# Side-chain mutations in a minibinder for an S23 ribosomal protein

The target is the S23 ribosomal protein from an unclassified Anaeromyxobacter.

Target sequence: MPNTVLVQLKPGSVSSSPTLTPSPSPSPSPFPFQTLDVYRCARELAVRVHRAQLSDAELRDQATRAAKSAFLNLSEGLPDDRVAMRRKYFLASDGSLHEVVAAVDLAAAIGAVQETDAAEILALADRLRAMLRGLLRRAPTR

Starting binder: DDEDAKRVASKFLNFLRRLLKRANPEAYRQFKREVNAGEVDPYDFDAIYRRFRELYREELARQ

Backbone model:
């Protein structure tokens, strides 16, 4: 049964959040950008690509790496307050997102991924792209 | 900053070329030729992806 001693509230567990294997966070407490819909969407996309288990080994490797890159580049840009650096990271994230779309679309066409998994991944990618386009419009080129 | 956008678009183009080369050499050769001839803007993500998708799917439909 559950540990009733846990009801005593151990004061030293303030930062004992579960370790999230895919999270690149350098701190046990969440940073404000981690609560954003765009961050959560990019994270979910990477998880879904990994879990889809594309049966073509090269496409699986490429889609997984691209999804992680899209997530990590977004995560680098979100807390950065330098306009040019934010735009650079968001552009890199958007490029990796397009790589995910291309790899998953190709995998679906050759039967290397379940059609329902591909449809869910592509729907998440579409939502992420819309949010990234919004961020890029707010980060001027100068 | 236009340089950053061009760099990212070039990386995406090379990624698509690698996918096509492995999956469908005929579509790869056609895509490479069109880009080299200036028929596809190599710095426009939407144009690059749209043409990649058309070539790839057209080849599948013919078989």

Every structure and binding effect described here is computed rather than measured.

## The contact faces of helices 1 and 3

Trial 1 introduces F15H into helix 1 of the starting binder, and the variant is predicted to bind far worse. The binder's Phe15 lies against the target's Gln62 and Glu99, whereas the histidine variant cannot be placed reliably on the target. Although those target residues have polar tips, their methylene groups offer a nonpolar surface, which probably suits a phenyl ring better than a smaller, more polar imidazole.

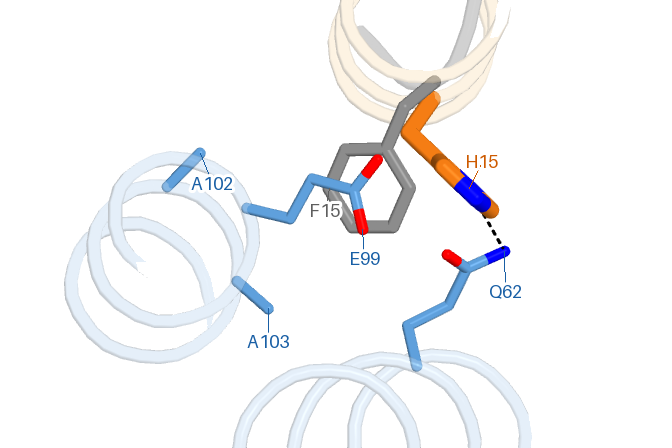
F15H, with the old side chain in gray, the new one in orange, and the target's Gln62, Glu99, Ala102 and Ala103 in blue. Here and below, any dashes link polar atoms that lie close in one sampled model; the text goes by what most predictions agree on, which may be fewer bonds.

Trial 2 pairs Y49I with R53Y in helix 3, a combination computed to be highly unfavorable. In the starting binder, Tyr49 covers the target's Val101 and Ala102 and hydrogen-bonds to its Asp105, with which binder Arg53 forms a salt bridge. The variant has no dependable binding geometry. Removing both a broad ring and the charge facing Asp105 may be responsible, but the mutations cannot be judged separately.

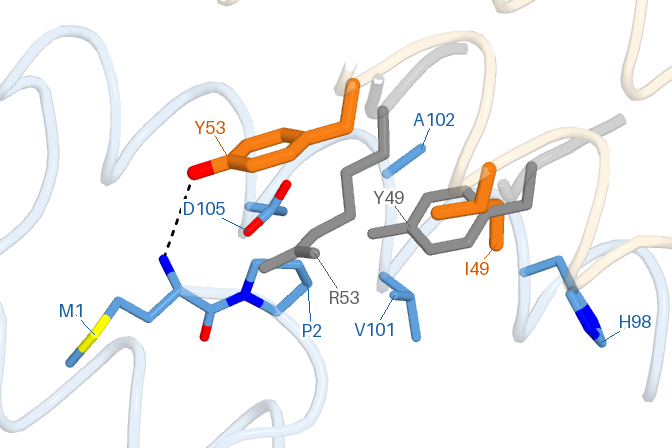
Y49I and R53Y near the target's His98, Val101, Ala102 and Asp105.

In trial 3, A23Y alone gives a far better predicted binder. Ala23 in helix 1 makes no lasting contact, but tyrosine reaches the target's Leu59, Leu106 and Ile110, and both touches and hydrogen-bonds to Asp56 in a target loop. A large ring tipped with a hydroxyl seems well matched to this hydrophobic patch with an acidic edge. The gain comes even though binder Arg22 loses its salt bridge to target Glu58. This variant becomes the parent, the design on which further mutations are made.

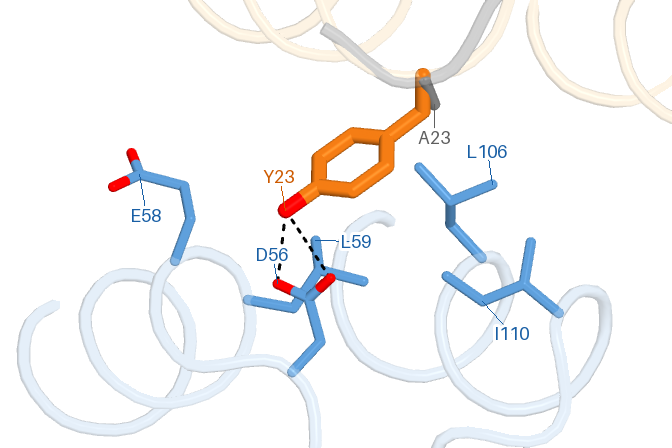
A23Y among the target's Asp56, Glu58, Leu59, Leu106 and Ile110.

Trial 4 adds F45M and R57Y, which together are predicted to be beneficial. The binder's Met45 rests on the target's Gly95 and His98, as phenylalanine does in the parent. Farther along helix 3, Arg57 has no consistent partner, while Tyr57 meets the target's Ala109 and hydrogen-bonds to its Asp105. The enlarged interface is a plausible explanation, although neither mutation is tested alone. Both are carried forward.

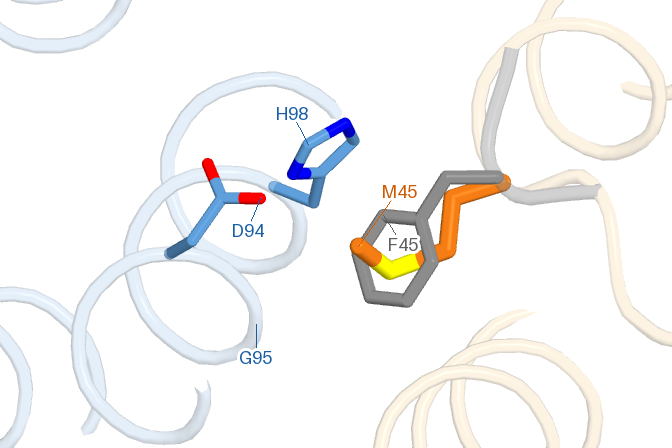
F45M beside the target's Asp94, Gly95 and His98.

Trial 5 combines F12Q and Y56N and yields a much poorer predicted binder. The parent's Phe12 lies across the target's His98 and Glu99; glutamine instead contacts Gly95 and Glu99, hydrogen-bonding to the latter. The parent's Tyr56 covers target Leu106 and Ala109 and hydrogen-bonds to Asp105, but the short asparagine only grazes Leu106. Binder Tyr49 and Tyr57 also lose contacts. The new hydrogen bond apparently cannot make up for the missing aromatic surface, and the parent is retained.

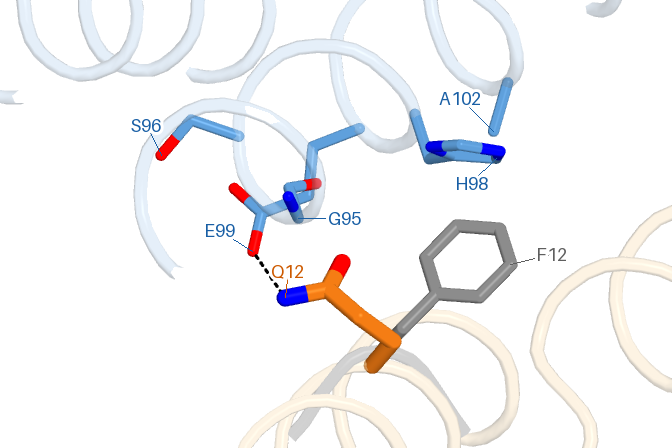
F12Q with the target's Gly95, His98 and Glu99.

## The rim and the central helical surface

Trial 6, R17E with N24V, is computed to be favorable. Neither binder position contacts the target consistently, before or after mutation, so direct interactions do not explain the result. Elsewhere, the binder's Leu19, Phe52 and Leu60 gain contact with the target's Leu59, Ala102 and Ile110, respectively, which may reflect a small change in how the helices sit. Both mutations join the parent.

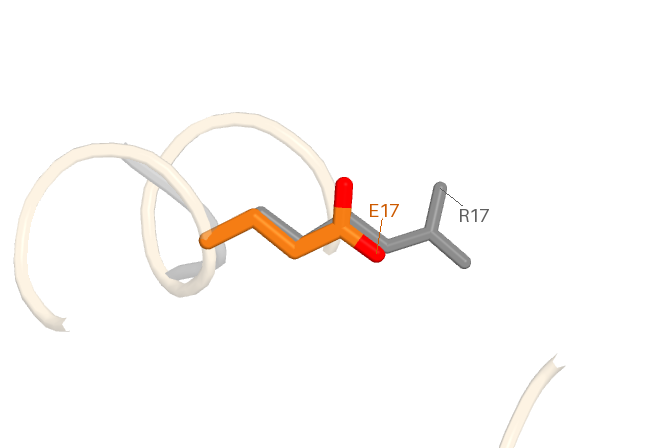
R17E, with no target residue near enough to be drawn.

Trial 7 makes M45Y and Y49F, and the pair is predicted to be neutral. The binder's Tyr45 keeps methionine's contact with target His98 and also touches Gly95. Its Phe49 can no longer hydrogen-bond to target Asp105, but lies against that residue and stays on Val101 and Ala102. Unless the mutations offset each other, the ring at position 49 seems to matter more than the hydroxyl. Neither is kept.

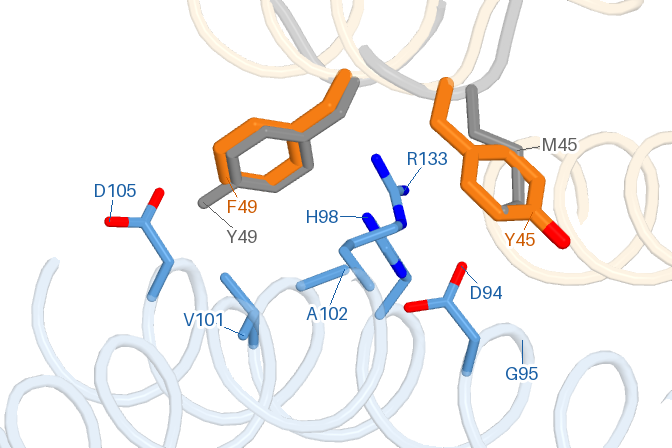
Y49F and M45Y facing the target's Gly95, His98, Val101, Ala102 and Asp105.

With L16D and L60Y, the variant in trial 8 is predicted to bind far worse. The parent's Leu16 only brushes target Ala102, while its Leu60 sits against target Ala109 and Ile110. No reliable complex emerges for the variant. Aspartate at position 16 might disturb the binder's own hydrophobic packing, or tyrosine might fit poorly at position 60; the trial does not distinguish these possibilities.

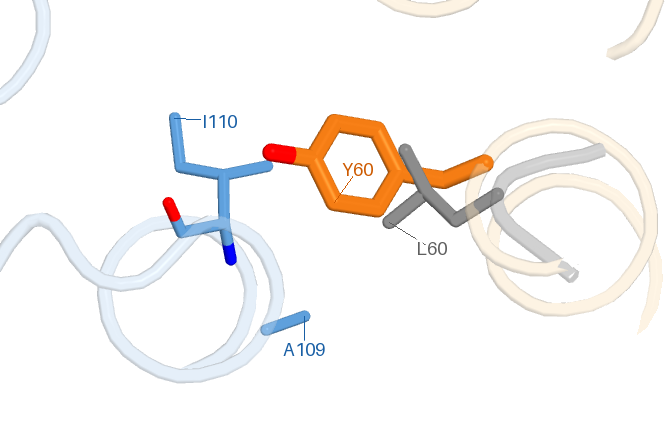
L60Y near the target's Ala109 and Ile110, with the variant superimposed on the parent's pose.

Trial 9 tests D1Q and F52M, with a neutral predicted effect. Unlike Asp1, the binder's Gln1 engages the target, through a backbone hydrogen bond with Arg87. Met52, however, retains little of Phe52's contact with target Ala102. Binder Asp46 gains polar interactions with the target's His98 and Arg133, while binder Leu19 and Tyr56 lose some contacts. Gains and losses may simply cancel, and the parent stays.

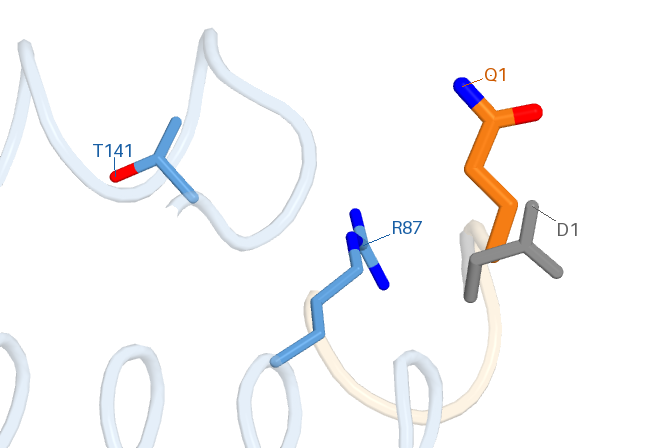
D1Q with the target's Arg87 and Thr141.

In trial 10, D1M and K11N leave predicted binding about the same. Binder position 1 has no stable partner with either side chain. The parent's Lys11 forms a salt bridge with target Glu99, which asparagine scarcely reaches. That bridge appears dispensable, perhaps because water solvates the separated charges nearly as well. The mutations are not adopted.

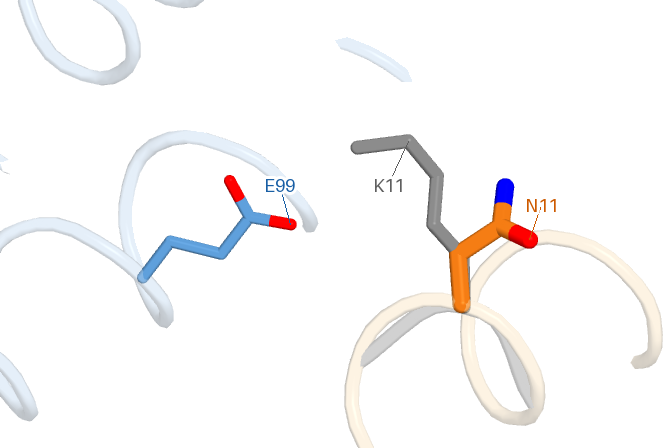
K11N opposite the target's Glu99.

Trial 11 couples F12Q with R53K and is predicted to be strongly deleterious. Binder Gln12 again gives up target His98 for contact with Gly95 and a hydrogen bond to Glu99. Binder Lys53 keeps a positive charge but hardly touches target Asp105, losing arginine's packing and salt bridge. The binder's Lys11, Tyr49 and Leu60 lose interactions too. Both variants containing F12Q fare very poorly, which casts suspicion on the glutamine without isolating its effect.

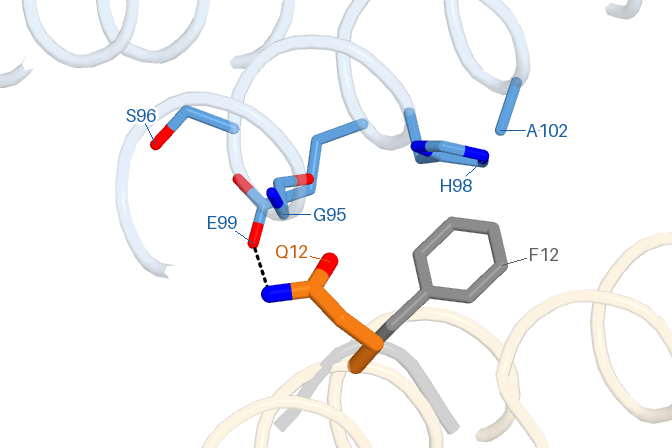
F12Q alongside the target's Gly95, Ser96, His98, Glu99 and Ala102.

D1Q and F12A, in trial 12, produce a poorer predicted binder. Neither new residue holds a contact with the target, so Phe12's coverage of target His98 and Glu99 is lost without replacement. Binder Leu60 also leaves target Ala109 and Ile110. Because D1Q belongs to a neutral pair in trial 9, the missing ring is the likelier cause. The penalty is smaller than in the glutamine variants, although the accompanying mutations differ.

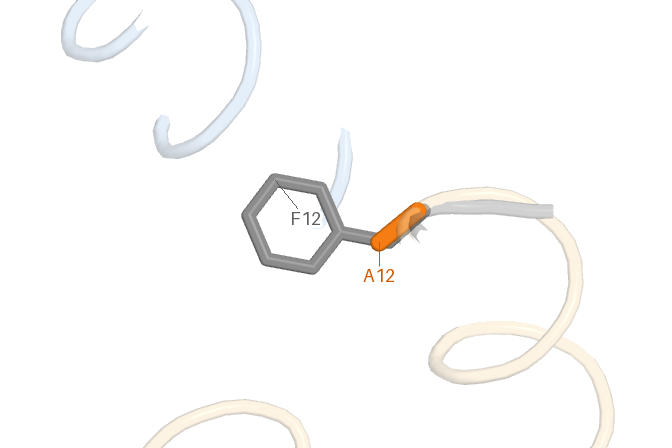
F12A, with the parent superimposed on the variant's pose and no target residue close enough to be drawn.

Trial 13 introduces F15I and L60R, which are computed to be unfavorable. The binder's Ile15 still contacts target Gln62 and Glu99, but its neighbor Leu19 comes away from target Ala102 and Leu106. At binder position 60, arginine exchanges leucine's packing against target Ala109 and Ile110 for a hydrogen bond to the Ala109 backbone. Reduced hydrophobic contact along both helices probably outweighs the gains, which include a restored salt bridge from binder Arg22 to target Glu58.

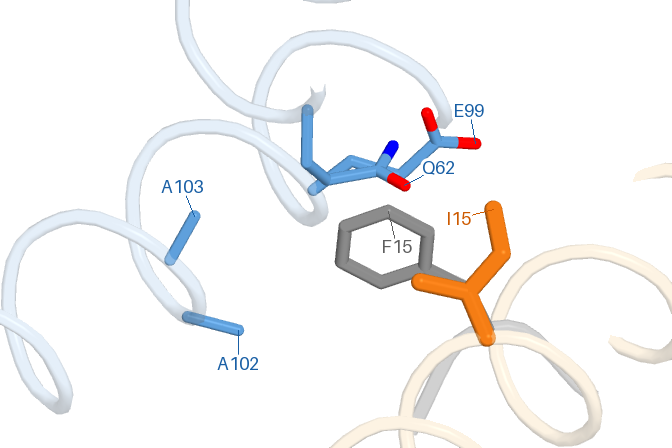
F15I next to the target's Gln62, Glu99, Ala102 and Ala103.

## Charged contacts and their nonpolar neighbors

The variant in trial 14 carries R22L and R53Q and is predicted to bind about as well as the parent. Binder Leu22 only skims target Glu58, against which arginine rests. Binder Gln53 replaces the salt bridge to target Asp105 with a hydrogen bond. A positive charge at position 53 thus seems unnecessary when a polar interaction remains, which makes charge removal alone an unlikely explanation for trial 2. The parent is unchanged.

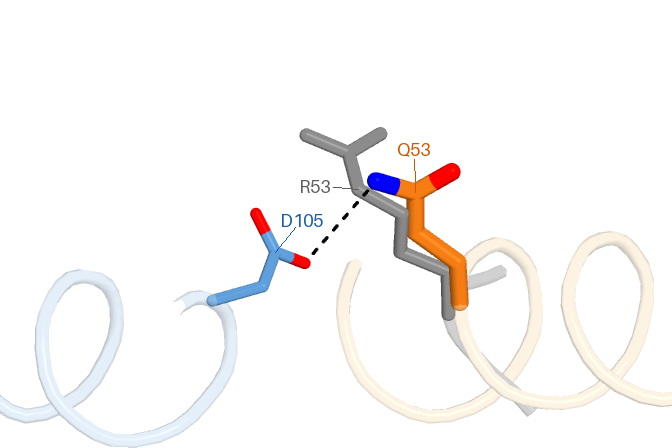
R53Q facing the target's Asp105.

Trial 15, K11R with D46N, is predicted to be neutral. Binder Arg11 makes only marginal contact with target Glu99 in place of lysine's salt bridge. Binder Asn46 hydrogen-bonds to target Arg129, where aspartate forms an ion pair. As in trials 10 and 14, losing a salt bridge appears to cost little, and the mutations are not carried forward.

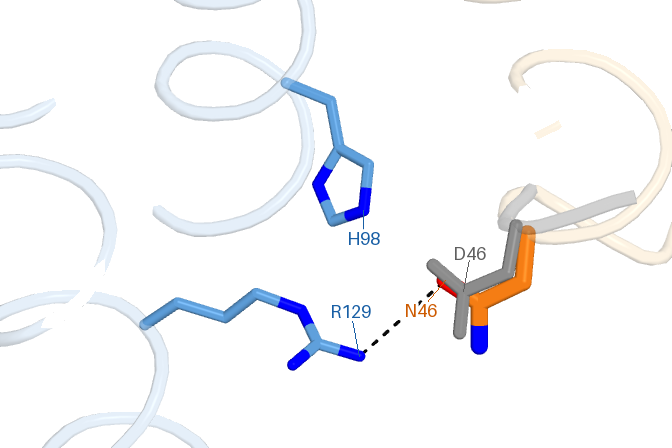
D46N with the target's His98 and Arg129.

Trial 16 combines F15N with M45H, and the result is computed to be highly unfavorable. Binder His45 touches target His98 just as methionine does. Binder Asn15 keeps contact with target Glu99 but loses Gln62, and Leu19 again separates from target Ala102 and Leu106. New polar interactions from binder Arg18 to target Glu58 and Gln62 do not compensate. Together with trials 1 and 13, this suggests that position 15 needs a large, nonpolar ring, though His45 may share the penalty.

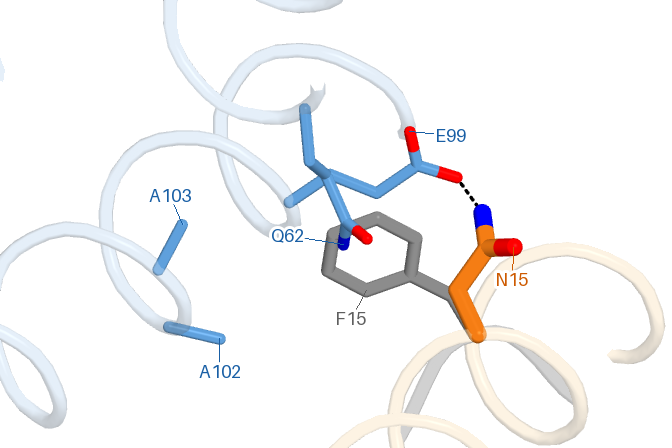
F15N near the target's Gln62, Glu99, Ala102 and Ala103.

The single mutation in trial 17, A5E, leaves predicted binding essentially unchanged. The parent's Ala5 has only a glancing contact with target Leu91. Glutamate lies against both Leu91 and target Arg87 and forms a salt bridge with the arginine. The cost of desolvating and ordering these flexible charged groups may offset their attraction. The parent keeps its alanine.

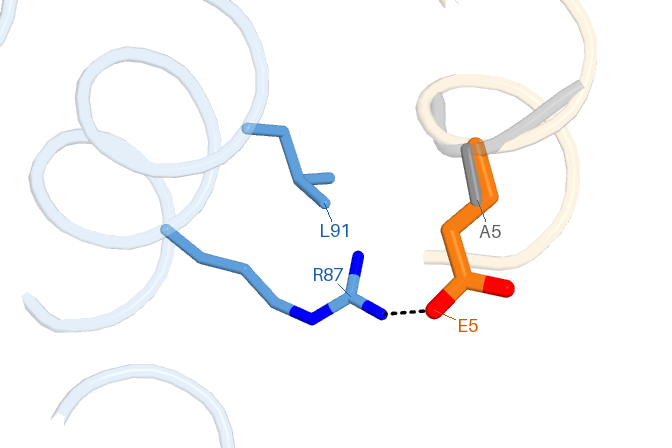
A5E beside the target's Arg87 and Leu91.

Trial 18 makes L19P and Y56T, giving a far poorer predicted binder. The parent's Leu19 nestles among target Leu59, Ala102 and Leu106, whereas proline makes only faint contacts and, lacking a backbone NH, may distort helix 1. The parent's Tyr56 spans target Asp105, Leu106 and Ala109 and hydrogen-bonds to both the side chain and backbone of Asp105; threonine merely brushes Leu106. Either mutation could account for the penalty, and neither is kept.

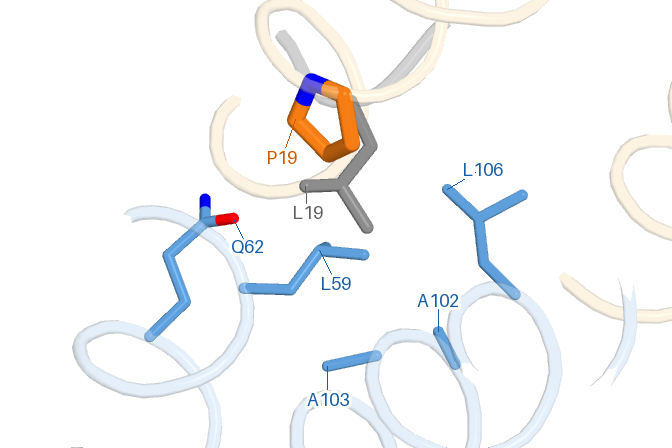
L19P among the target's Leu59, Gln62, Ala102, Ala103 and Leu106.

## The interface as a whole

The best design is the parent established in trial 6. It carries R17E, A23Y, N24V, F45M and R57Y, and is predicted to bind far better than the starting binder, with a confidently modelled interface.

Final binder: DDEDAKRVASKFLNFLERLLKRYVPEAYRQFKREVNAGEVDPYDMDAIYRRFRELYYEELARQ

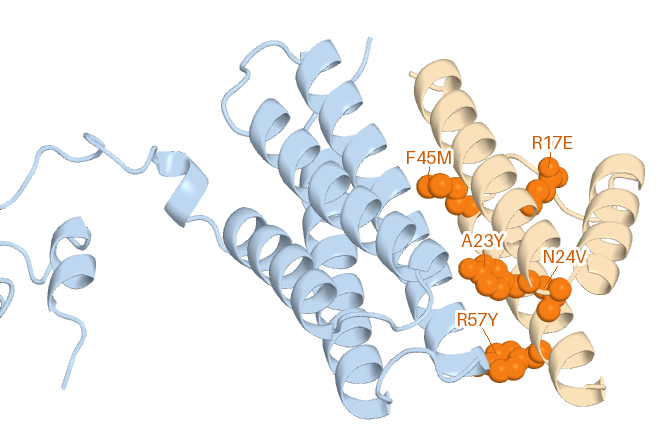
The final complex, with the target in pale blue, the binder in pale orange, and side chains that differ from the start as orange spheres.

The predictions favor broad aromatic and aliphatic coverage of the target's helices. On binder helix 1, the clearest evidence supports tyrosine at position 23, joining the target's Leu59, Leu106 and Ile110 patch to Asp56, and phenylalanine at 15, against target Gln62 and Glu99. Paired mutations also support phenylalanine at 12 and leucine at 19. On helix 3, they point to an aromatic ring at 49, tyrosine at 56 and leucine at 60, covering the target from Val101 to Ile110, with a hydrogen-bond donor at 53 that reaches target Asp105. The binder's Met45 with Tyr57, and Glu17 with Val24, are favored as pairs.

The predictions disfavor replacing the central rings with smaller or more polar side chains, even when a hydrogen bond results. They also suggest avoiding proline within helix 1 and charges in place of the binder's Leu16 or Leu60. Individual salt bridges come and go with little predicted effect, so nonpolar packing is the first thing to preserve.